Engineer: A methionine sits amid the polar side chains of a mostly helical site on spore coat protein F from Heliophilum fasciatum. Our binder is a nanobody, numbered sequentially rather than by an antibody scheme.

The target is: MMLTLAPHETLELHELLRSEVLTAKKLKATIPMIQDPDLKTATTNCLNARMRKINDIQQFCQSTGMLQ

The starting nanobody is: EVQLVESGGGLVQPGGSLRLSCAASGRTSSINSYGWFRQAPGKGRELVASILTVGDIEYYPDSVEGRFTISRDNAKRMVYLQMNSLRAEDTAVYYCAANGRGGSGDEYNYWGQGTQVTVSS

Modelled complex:
Amino acid sequence: MMLTLAPHETLELHELLRSEVLTAKKLKATIPMIQDPDLKTATTNCLNARMRKINDIQQFCQSTGMLQ
Amino acid sequence: EVQLVESGGGLVQPGGSLRLSCAASGRTSSINSYGWFRQAPGKGRELVASILTVGDIEYYPDSVEGRFTISRDNAKRMVYLQMNSLRAEDTAVYYCAANGRGGSGDEYNYWGQGTQVTVSS
């Protein structure tokens, strides 16, 4: 089923996507500065999870036609 | 549709380097991320690098971190995997994959045919 979004919902999803991308960039920039190997692994796993979430949001937007 | 074709695999000695290439064609503007996976005989596929097309944000698991680098050339529609300090356990078929429009619920919905990398003395 194709979802139809109201204009404010479309704007909120775009803002969420931008926010998630910024968070992923911050995580990526931080990882090489981490010396504790357990924390570095945990932060790297966080980055992967964030990138998967970004892909999920993008797929949802593409299914509604927002990211033609 | 998106098509992905890998190249650059081969035989290399431990400690050596190899660069894999992935040529993307079709509706590549709708691709959200690229990934490199590998599959050794009798094992499942494992992700070894990924890159978001928004911001070129890279991810590597611990097993290859510091040794492998994913990159893209958007103008040429190419994705690369630079593999350094290769070890015998890196021997596998390497696949280029993409997350893009038209997905079926899988995170990566486009796949190449794979290229063999063999690390042996």
């Amino acid at each position: 089923m194709m979802l139809t979004l109201a204009p404010h919902e479309t704007l909120e999803l775009h803002e969420l996507l931008r926010s998630e991308v910024l968070t992923a960039k911050k995580l990526k920039a931080t990882i090489p500065m981490i010396q504790d190997p357990d924390l570095k692994t945990a932060t790297t796993n966080c980055l992967n999870a964030r990138m998967r979430k970004i892909n999920d949001i993008q797929q949802f937007c593409q299914s509604t036609g927002m990211l033609q | 549709e998106v098509q992905l074709v890998e190249s650059g695999g081969g035989l290399v000695q431990p400690g050596g380097s190899l660069r894999l290439s992935c040529a993307a064609s079709g509706r590549t503007s709708s691709i959200n991320s690229y990934g490199w996976f590998r599959q050794a005989p009798g094992k499942g596929r494992e992700l070894v690098a990924s890159i978001l097309t928004v911001g070129d944000i890279e991810y590597y698991p611990d097993s290859v971190e510091g040794r492998f680098t994913i990159s893209r050339d958007n103008a040429k529609r190419m994705v690369y995997l630079q593999m350094n300090s290769l070890r015998a356990e890196d021997t596998a078929v390497y696949y280029c994959a993409a997350n893009g429009r038209g997905g079926s619920g899988d995170e990566y919905n486009y796949w190449g045919q794979g290229t063999q990398v063999t690390v042996s003395s």

Analyst: Every structure and effect on binding here is computed, not measured.

Engineer: What is the expected effect of the binder's Glu107 to Trp, in CDR3?

Analyst: It is expected to diminish binding greatly. Tryptophan lies against target Arg52 and Asn55 but gives up glutamate's salt bridge to Arg52, a likely cost. Binder Glu58 also loses its backbone hydrogen bond to target Lys28.

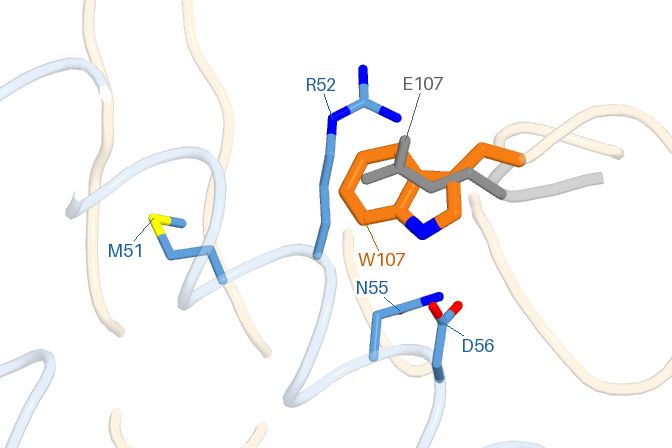
Glu107 to Trp near target Arg52 and Asn55, with the old side chain gray, the new one orange and target residues blue. In every panel, a dashed line is a polar contact in that particular model; the text counts only contacts that most of the models share.

Engineer: Does Ser33 to Tyr, in CDR1, gain or lose affinity?

Analyst: It loses a great deal of predicted affinity. Serine hydrogen-bonds to target Asn55, while the variant has no reliable placement. The ring may be too big.

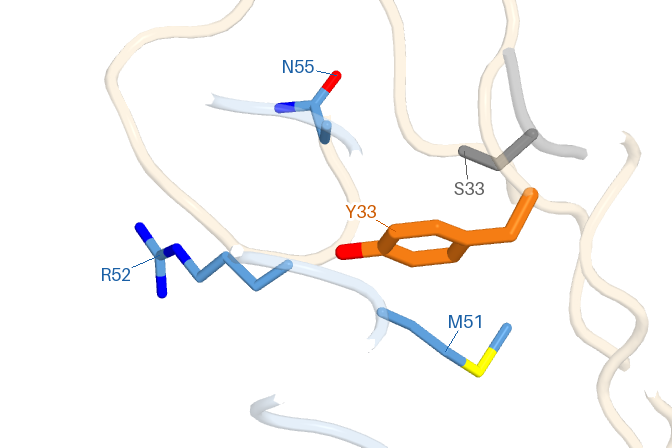
Ser33 to Tyr near target Met51, Arg52 and Asn55.

Engineer: Is Gly55 to Gln in CDR2, with Gly100 to Ser in CDR3, an improvement or a liability?

Analyst: A major predicted liability. Gly55 grazes target Lys25, and Gly100's backbone hydrogen-bonds to target Gln59. The variant's position is uncertain, and either substitution could be responsible.

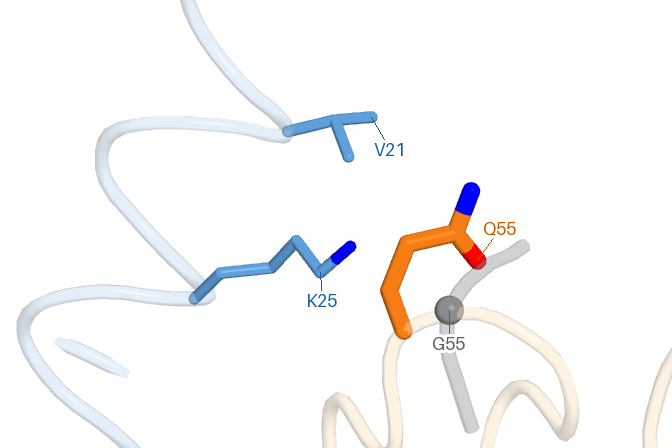
Gly55 to Gln near target Val21 and Lys25.

Engineer: What should we expect from Val54 to Ile in CDR2, with Tyr108 to Phe in CDR3?

Analyst: Enhanced binding is expected, making this the best design so far, with both carried forward. Valine contacts target Val21; the longer isoleucine also reaches Leu17, plausibly covering more hydrophobic surface, though binder Arg101 eases away from target Gln62. Neither residue at 108 steadily touches the target, but this step cannot divide the credit.

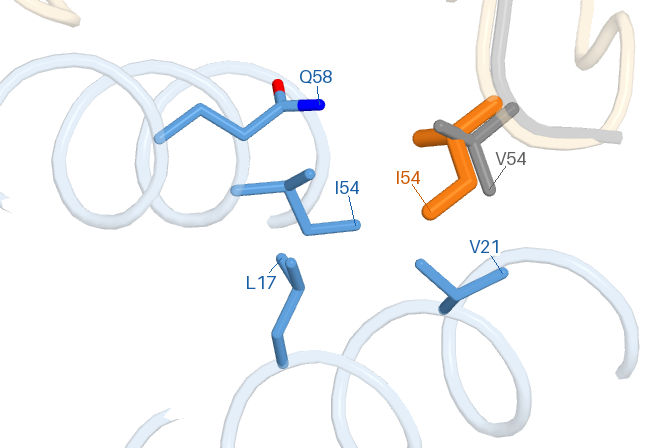
Val54 to Ile near target Leu17, Val21, Ile54 and Gln58.

Engineer: How does Asn99 to Gly, in CDR3, compare with that design?

Analyst: Predicted affinity falls steeply. Asparagine rests against target Asn55 and hydrogen-bonds to Gln59; glycine does neither. The binder shifts, making new contacts but losing hydrogen bonds to target Lys28 and Thr41, so the amide probably helps position it.

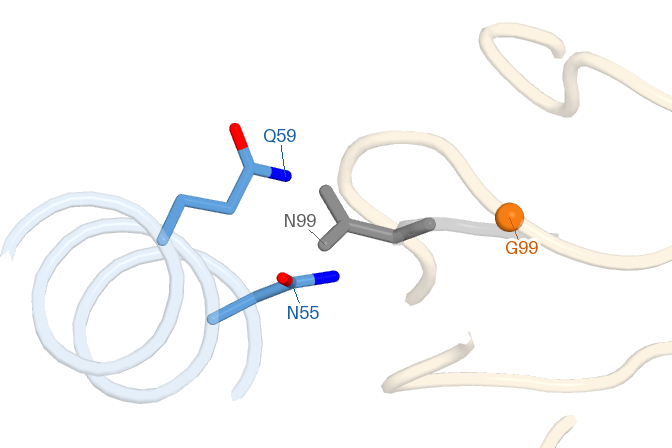
Asn99 to Gly near target Asn55 and Gln59.

Engineer: Does Ser33 to Thr, with Gly102 to Arg in CDR3, help or hurt?

Analyst: The pair is predicted to hurt badly. Threonine keeps the hydrogen bond to target Asn55, while arginine gains no steady partner where glycine skimmed Gln59. CDR2 loses its hold on target Lys28, but neither substitution can be singled out.

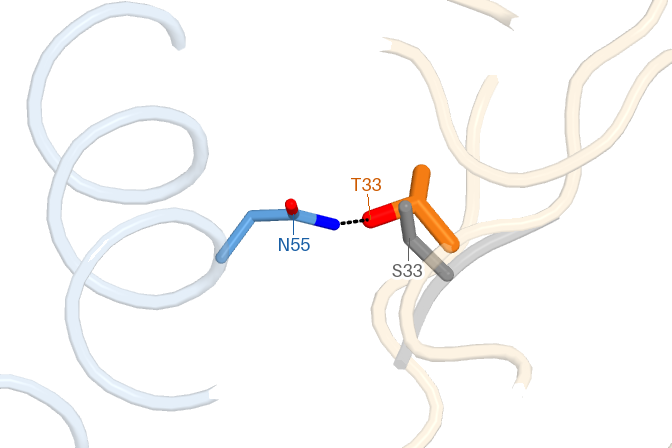
Ser33 to Thr near target Asn55.

Engineer: What is the expected effect of Asn32 to His, in CDR1?

Analyst: Much weaker binding is expected. Asparagine lies along target Gln58 and hydrogen-bonds to Gln62. Histidine can also form hydrogen bonds, but its variant finds no dependable pose.

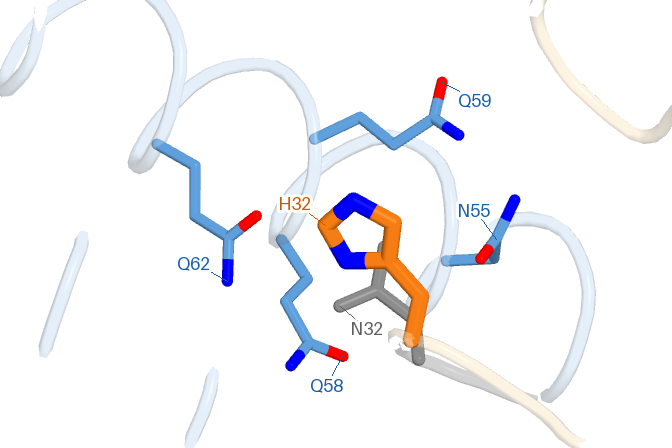
Asn32 to His near target Asn55, Gln58, Gln59 and Gln62.

Engineer: Does Asn32 to Tyr gain or lose affinity?

Analyst: It loses heavily in the predictions, again without a trustworthy pose. Together, these steps suggest that a compact amide fits beside the target's glutamines better than a ring does.

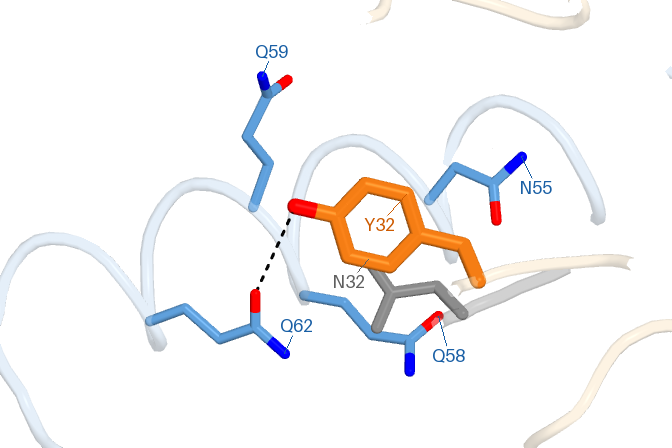
Asn32 to Tyr near target Asn55, Gln58, Gln59 and Gln62.

Engineer: Is Ser104 to Tyr, in CDR3, an improvement or a liability?

Analyst: A severe predicted liability. Both residues only brush target Gln59. Binder Asp106 gains a salt bridge to target Arg52, while binder Gly103 loses its backbone hydrogen bond to Gln59. That trade doesn't readily explain so large a drop.

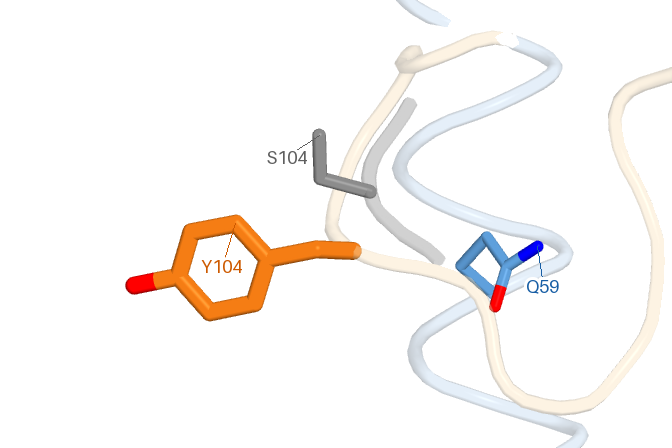
Ser104 to Tyr near target Gln59.

Engineer: What should we expect from Gly55 to Ile?

Analyst: Binding is expected to diminish sharply, and the pose is unresolved. Glycine hardly meets target Lys25, so its value may lie in its small size or backbone freedom, which glutamine also lacks.

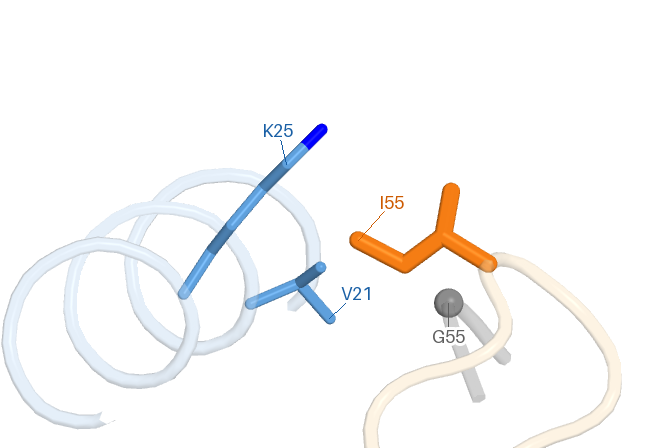
Gly55 to Ile near target Val21 and Lys25.

Engineer: Which way does Tyr59 to Ala, in CDR2, move affinity?

Analyst: Predicted affinity drops a long way, with no reliable placement. Tyrosine spans target Thr44, Asn48 and Met51, a surface that alanine's methyl presumably cannot cover.

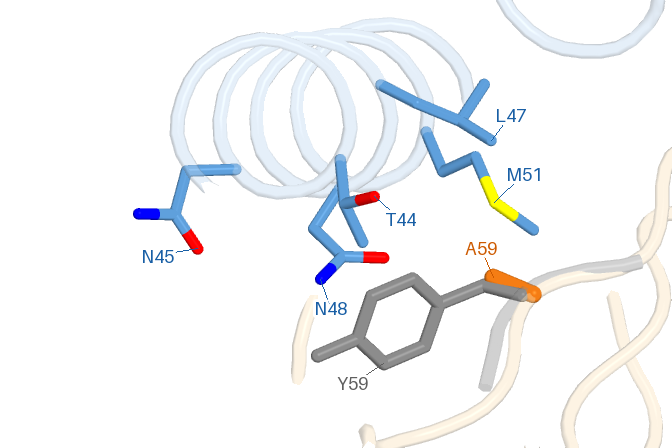
Tyr59 to Ala near target Thr44, Asn48 and Met51.

Engineer: Does Arg101 to Gln, with Gly102 to Ser, both in CDR3, help or hurt?

Analyst: They are predicted to hurt greatly, leaving the pose uncertain. Arginine only skims target Gln59, Gln62 and Gln68, and glycine skims Gln59. Such light contacts don't explain the result.

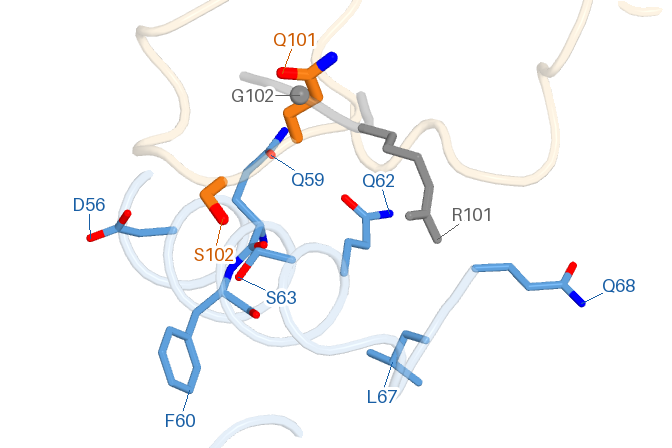
Arg101 to Gln and Gly102 to Ser, laid onto the earlier design's pose, near target Gln59, Gln62 and Gln68.

Engineer: What is the expected effect of Ser33 to His, with Gly103 to Tyr in CDR3?

Analyst: Greatly diminished binding is expected. Histidine merely grazes target Met51 and Asn55, without serine's hydrogen bond, and tyrosine loses glycine's backbone bond to Gln59. Binder Glu58's bond to target Lys28 also goes. Either substitution could be the cause.

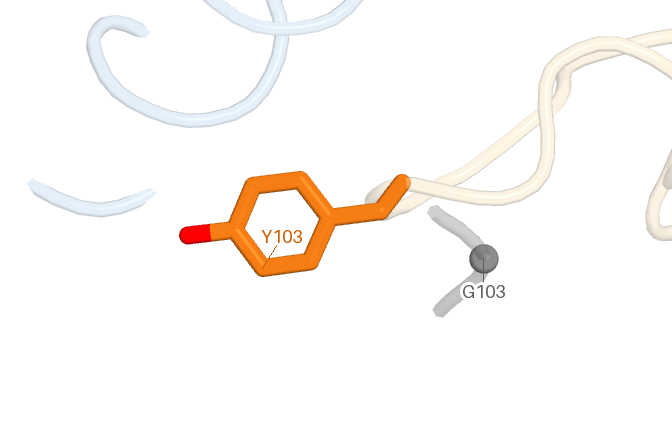
Gly103 to Tyr, with the old binder laid onto the new pose and no target residue close enough to draw.

Engineer: Does Ile57 to Val, in CDR2, gain or lose affinity?

Analyst: It gains predicted affinity and becomes the best design so far. Valine keeps isoleucine's contacts with target Ala24, Lys25 and Lys28, while binder Asp106 forms a salt bridge to target Arg52. The shorter side chain may let the binder settle better, though the local contacts don't show why.

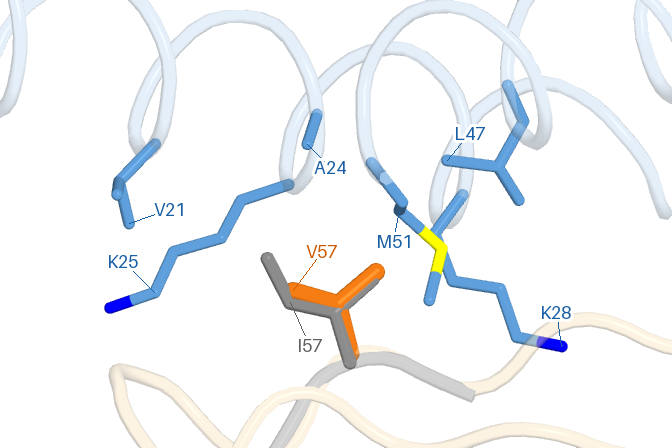
Ile57 to Val near target Ala24, Lys25 and Lys28.

Engineer: On this background, is Glu107 to Trp an improvement or a liability?

Analyst: A predicted improvement, and it is carried forward. Glu107 has no steady target contact by now. Tryptophan lies across target Asn48, Met51, Arg52 and Asn55, and hydrogen-bonds to Asn55. Binder Asp106 loses its salt bridge, but binder Gly105's backbone bonds to Arg52. The reversal from the first step probably arises because this glutamate has little to lose and the ring now covers more, including the methionine.

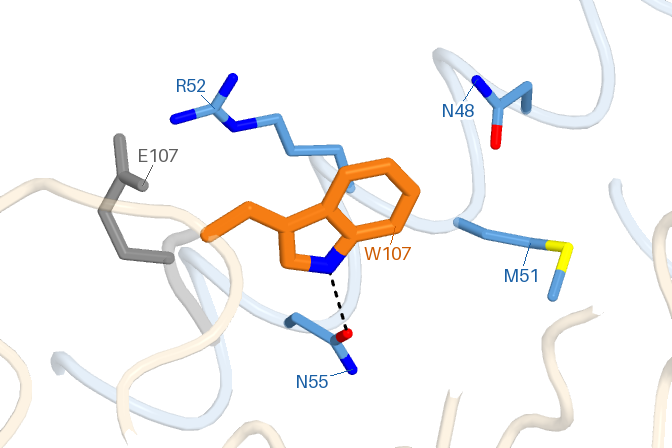
Glu107 to Trp near target Asn48, Met51, Arg52 and Asn55.

Engineer: What should we expect from Gly100 to Thr?

Analyst: It is expected to diminish binding. Threonine keeps the backbone bond to target Gln59, but binder Gly103 and Ser30 lose theirs to Gln59 and Gln62, respectively. A branched residue may distort the loop.

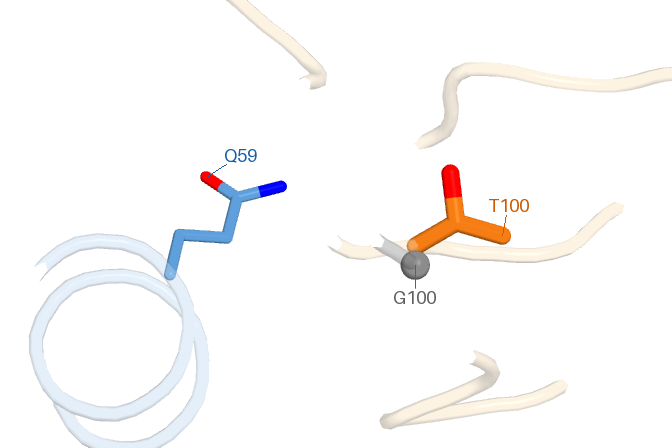
Gly100 to Thr near target Gln59.

Engineer: Does Ser33 to Asn, with Gly102 to Ser, gain or lose affinity?

Analyst: The pair loses substantial predicted affinity. The hydrogen bond to target Asn55 fades to a light touch, Ser102 finds no steady partner, and CDR2 releases target Lys28. Their separate effects are unknown.

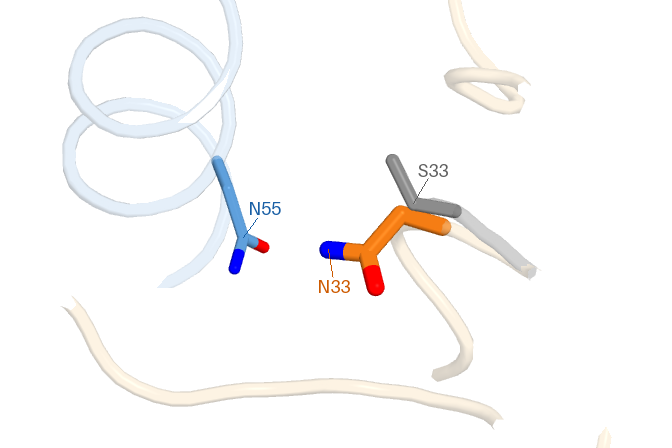
Ser33 to Asn near target Asn55.

Engineer: Does Leu52 to Val, in CDR2, help or hurt?

Analyst: It is predicted to hurt severely. Valine still touches the target's Met51 and Ile54, but binder Val57 and Glu58 lose target Lys28. Leucine's extra reach may set the spacing for the whole loop.

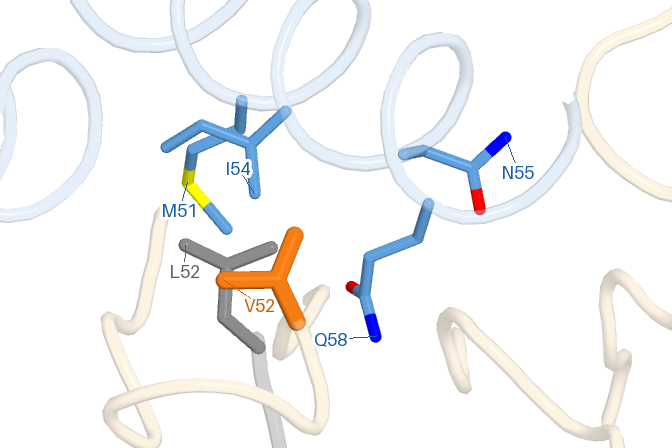
Leu52 to Val near target Met51, Ile54, Asn55 and Gln58.

Engineer: What is the expected effect of Gly103 to Ile?

Analyst: Weaker binding is expected. The backbone bond to target Gln59 disappears, as it does with tyrosine, and isoleucine finds no lasting contact. Other contacts rearrange without evidently compensating. Glycine probably permits the turn that bond needs.

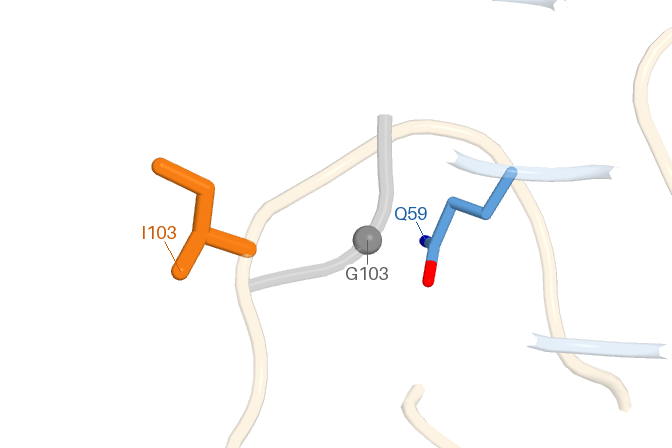
Gly103 to Ile near target Gln59.

Engineer: Which design is best overall?

Analyst: The one combining Val54 to Ile, Ile57 to Val, Glu107 to Trp and Tyr108 to Phe. It has a confidently modelled interface and is predicted to bind far better than the start.

Its sequence is: EVQLVESGGGLVQPGGSLRLSCAASGRTSSINSYGWFRQAPGKGRELVASILTIGDVEYYPDSVEGRFTISRDNAKRMVYLQMNSLRAEDTAVYYCAANGRGGSGDWFNYWGQGTQVTVSS

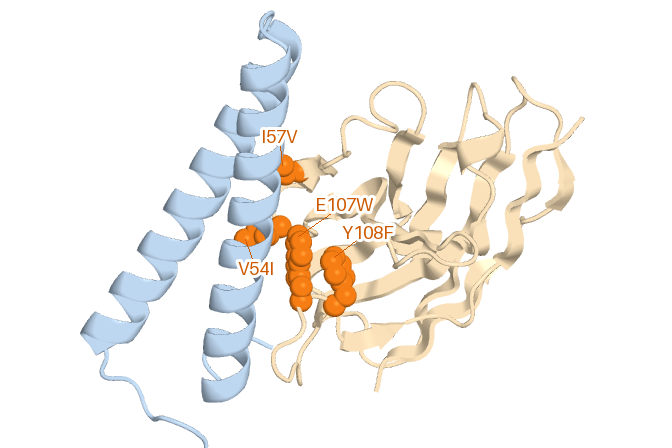
The whole final complex, with the target pale blue, the binder pale orange and side chains differing from the start as orange spheres.

Engineer: So what does this target want from a binder?

Analyst: The predictions favor broad cover around target Met51, from binder Leu52, Tyr59 and Trp107, with tryptophan helping only on the later background. They favor aliphatic side chains of the right length in CDR2: Val57 against target Ala24, Lys25 and Lys28, and probably Ile54 against target Val21.

Along target Asn55, Gln58, Gln59 and Gln62, they favor compact hydrogen-bonding residues at binder positions 32, 33 and 99, with glycines at 100 and 103 offering their backbones to Gln59. They argue against rings at 32, 33 and 104, side chains at 55, 100 and 103, and trimming 52, 59 or 99. Binder Glu58's backbone bond to target Lys28 also looks worth protecting, since its loss repeatedly accompanies large predicted drops in binding.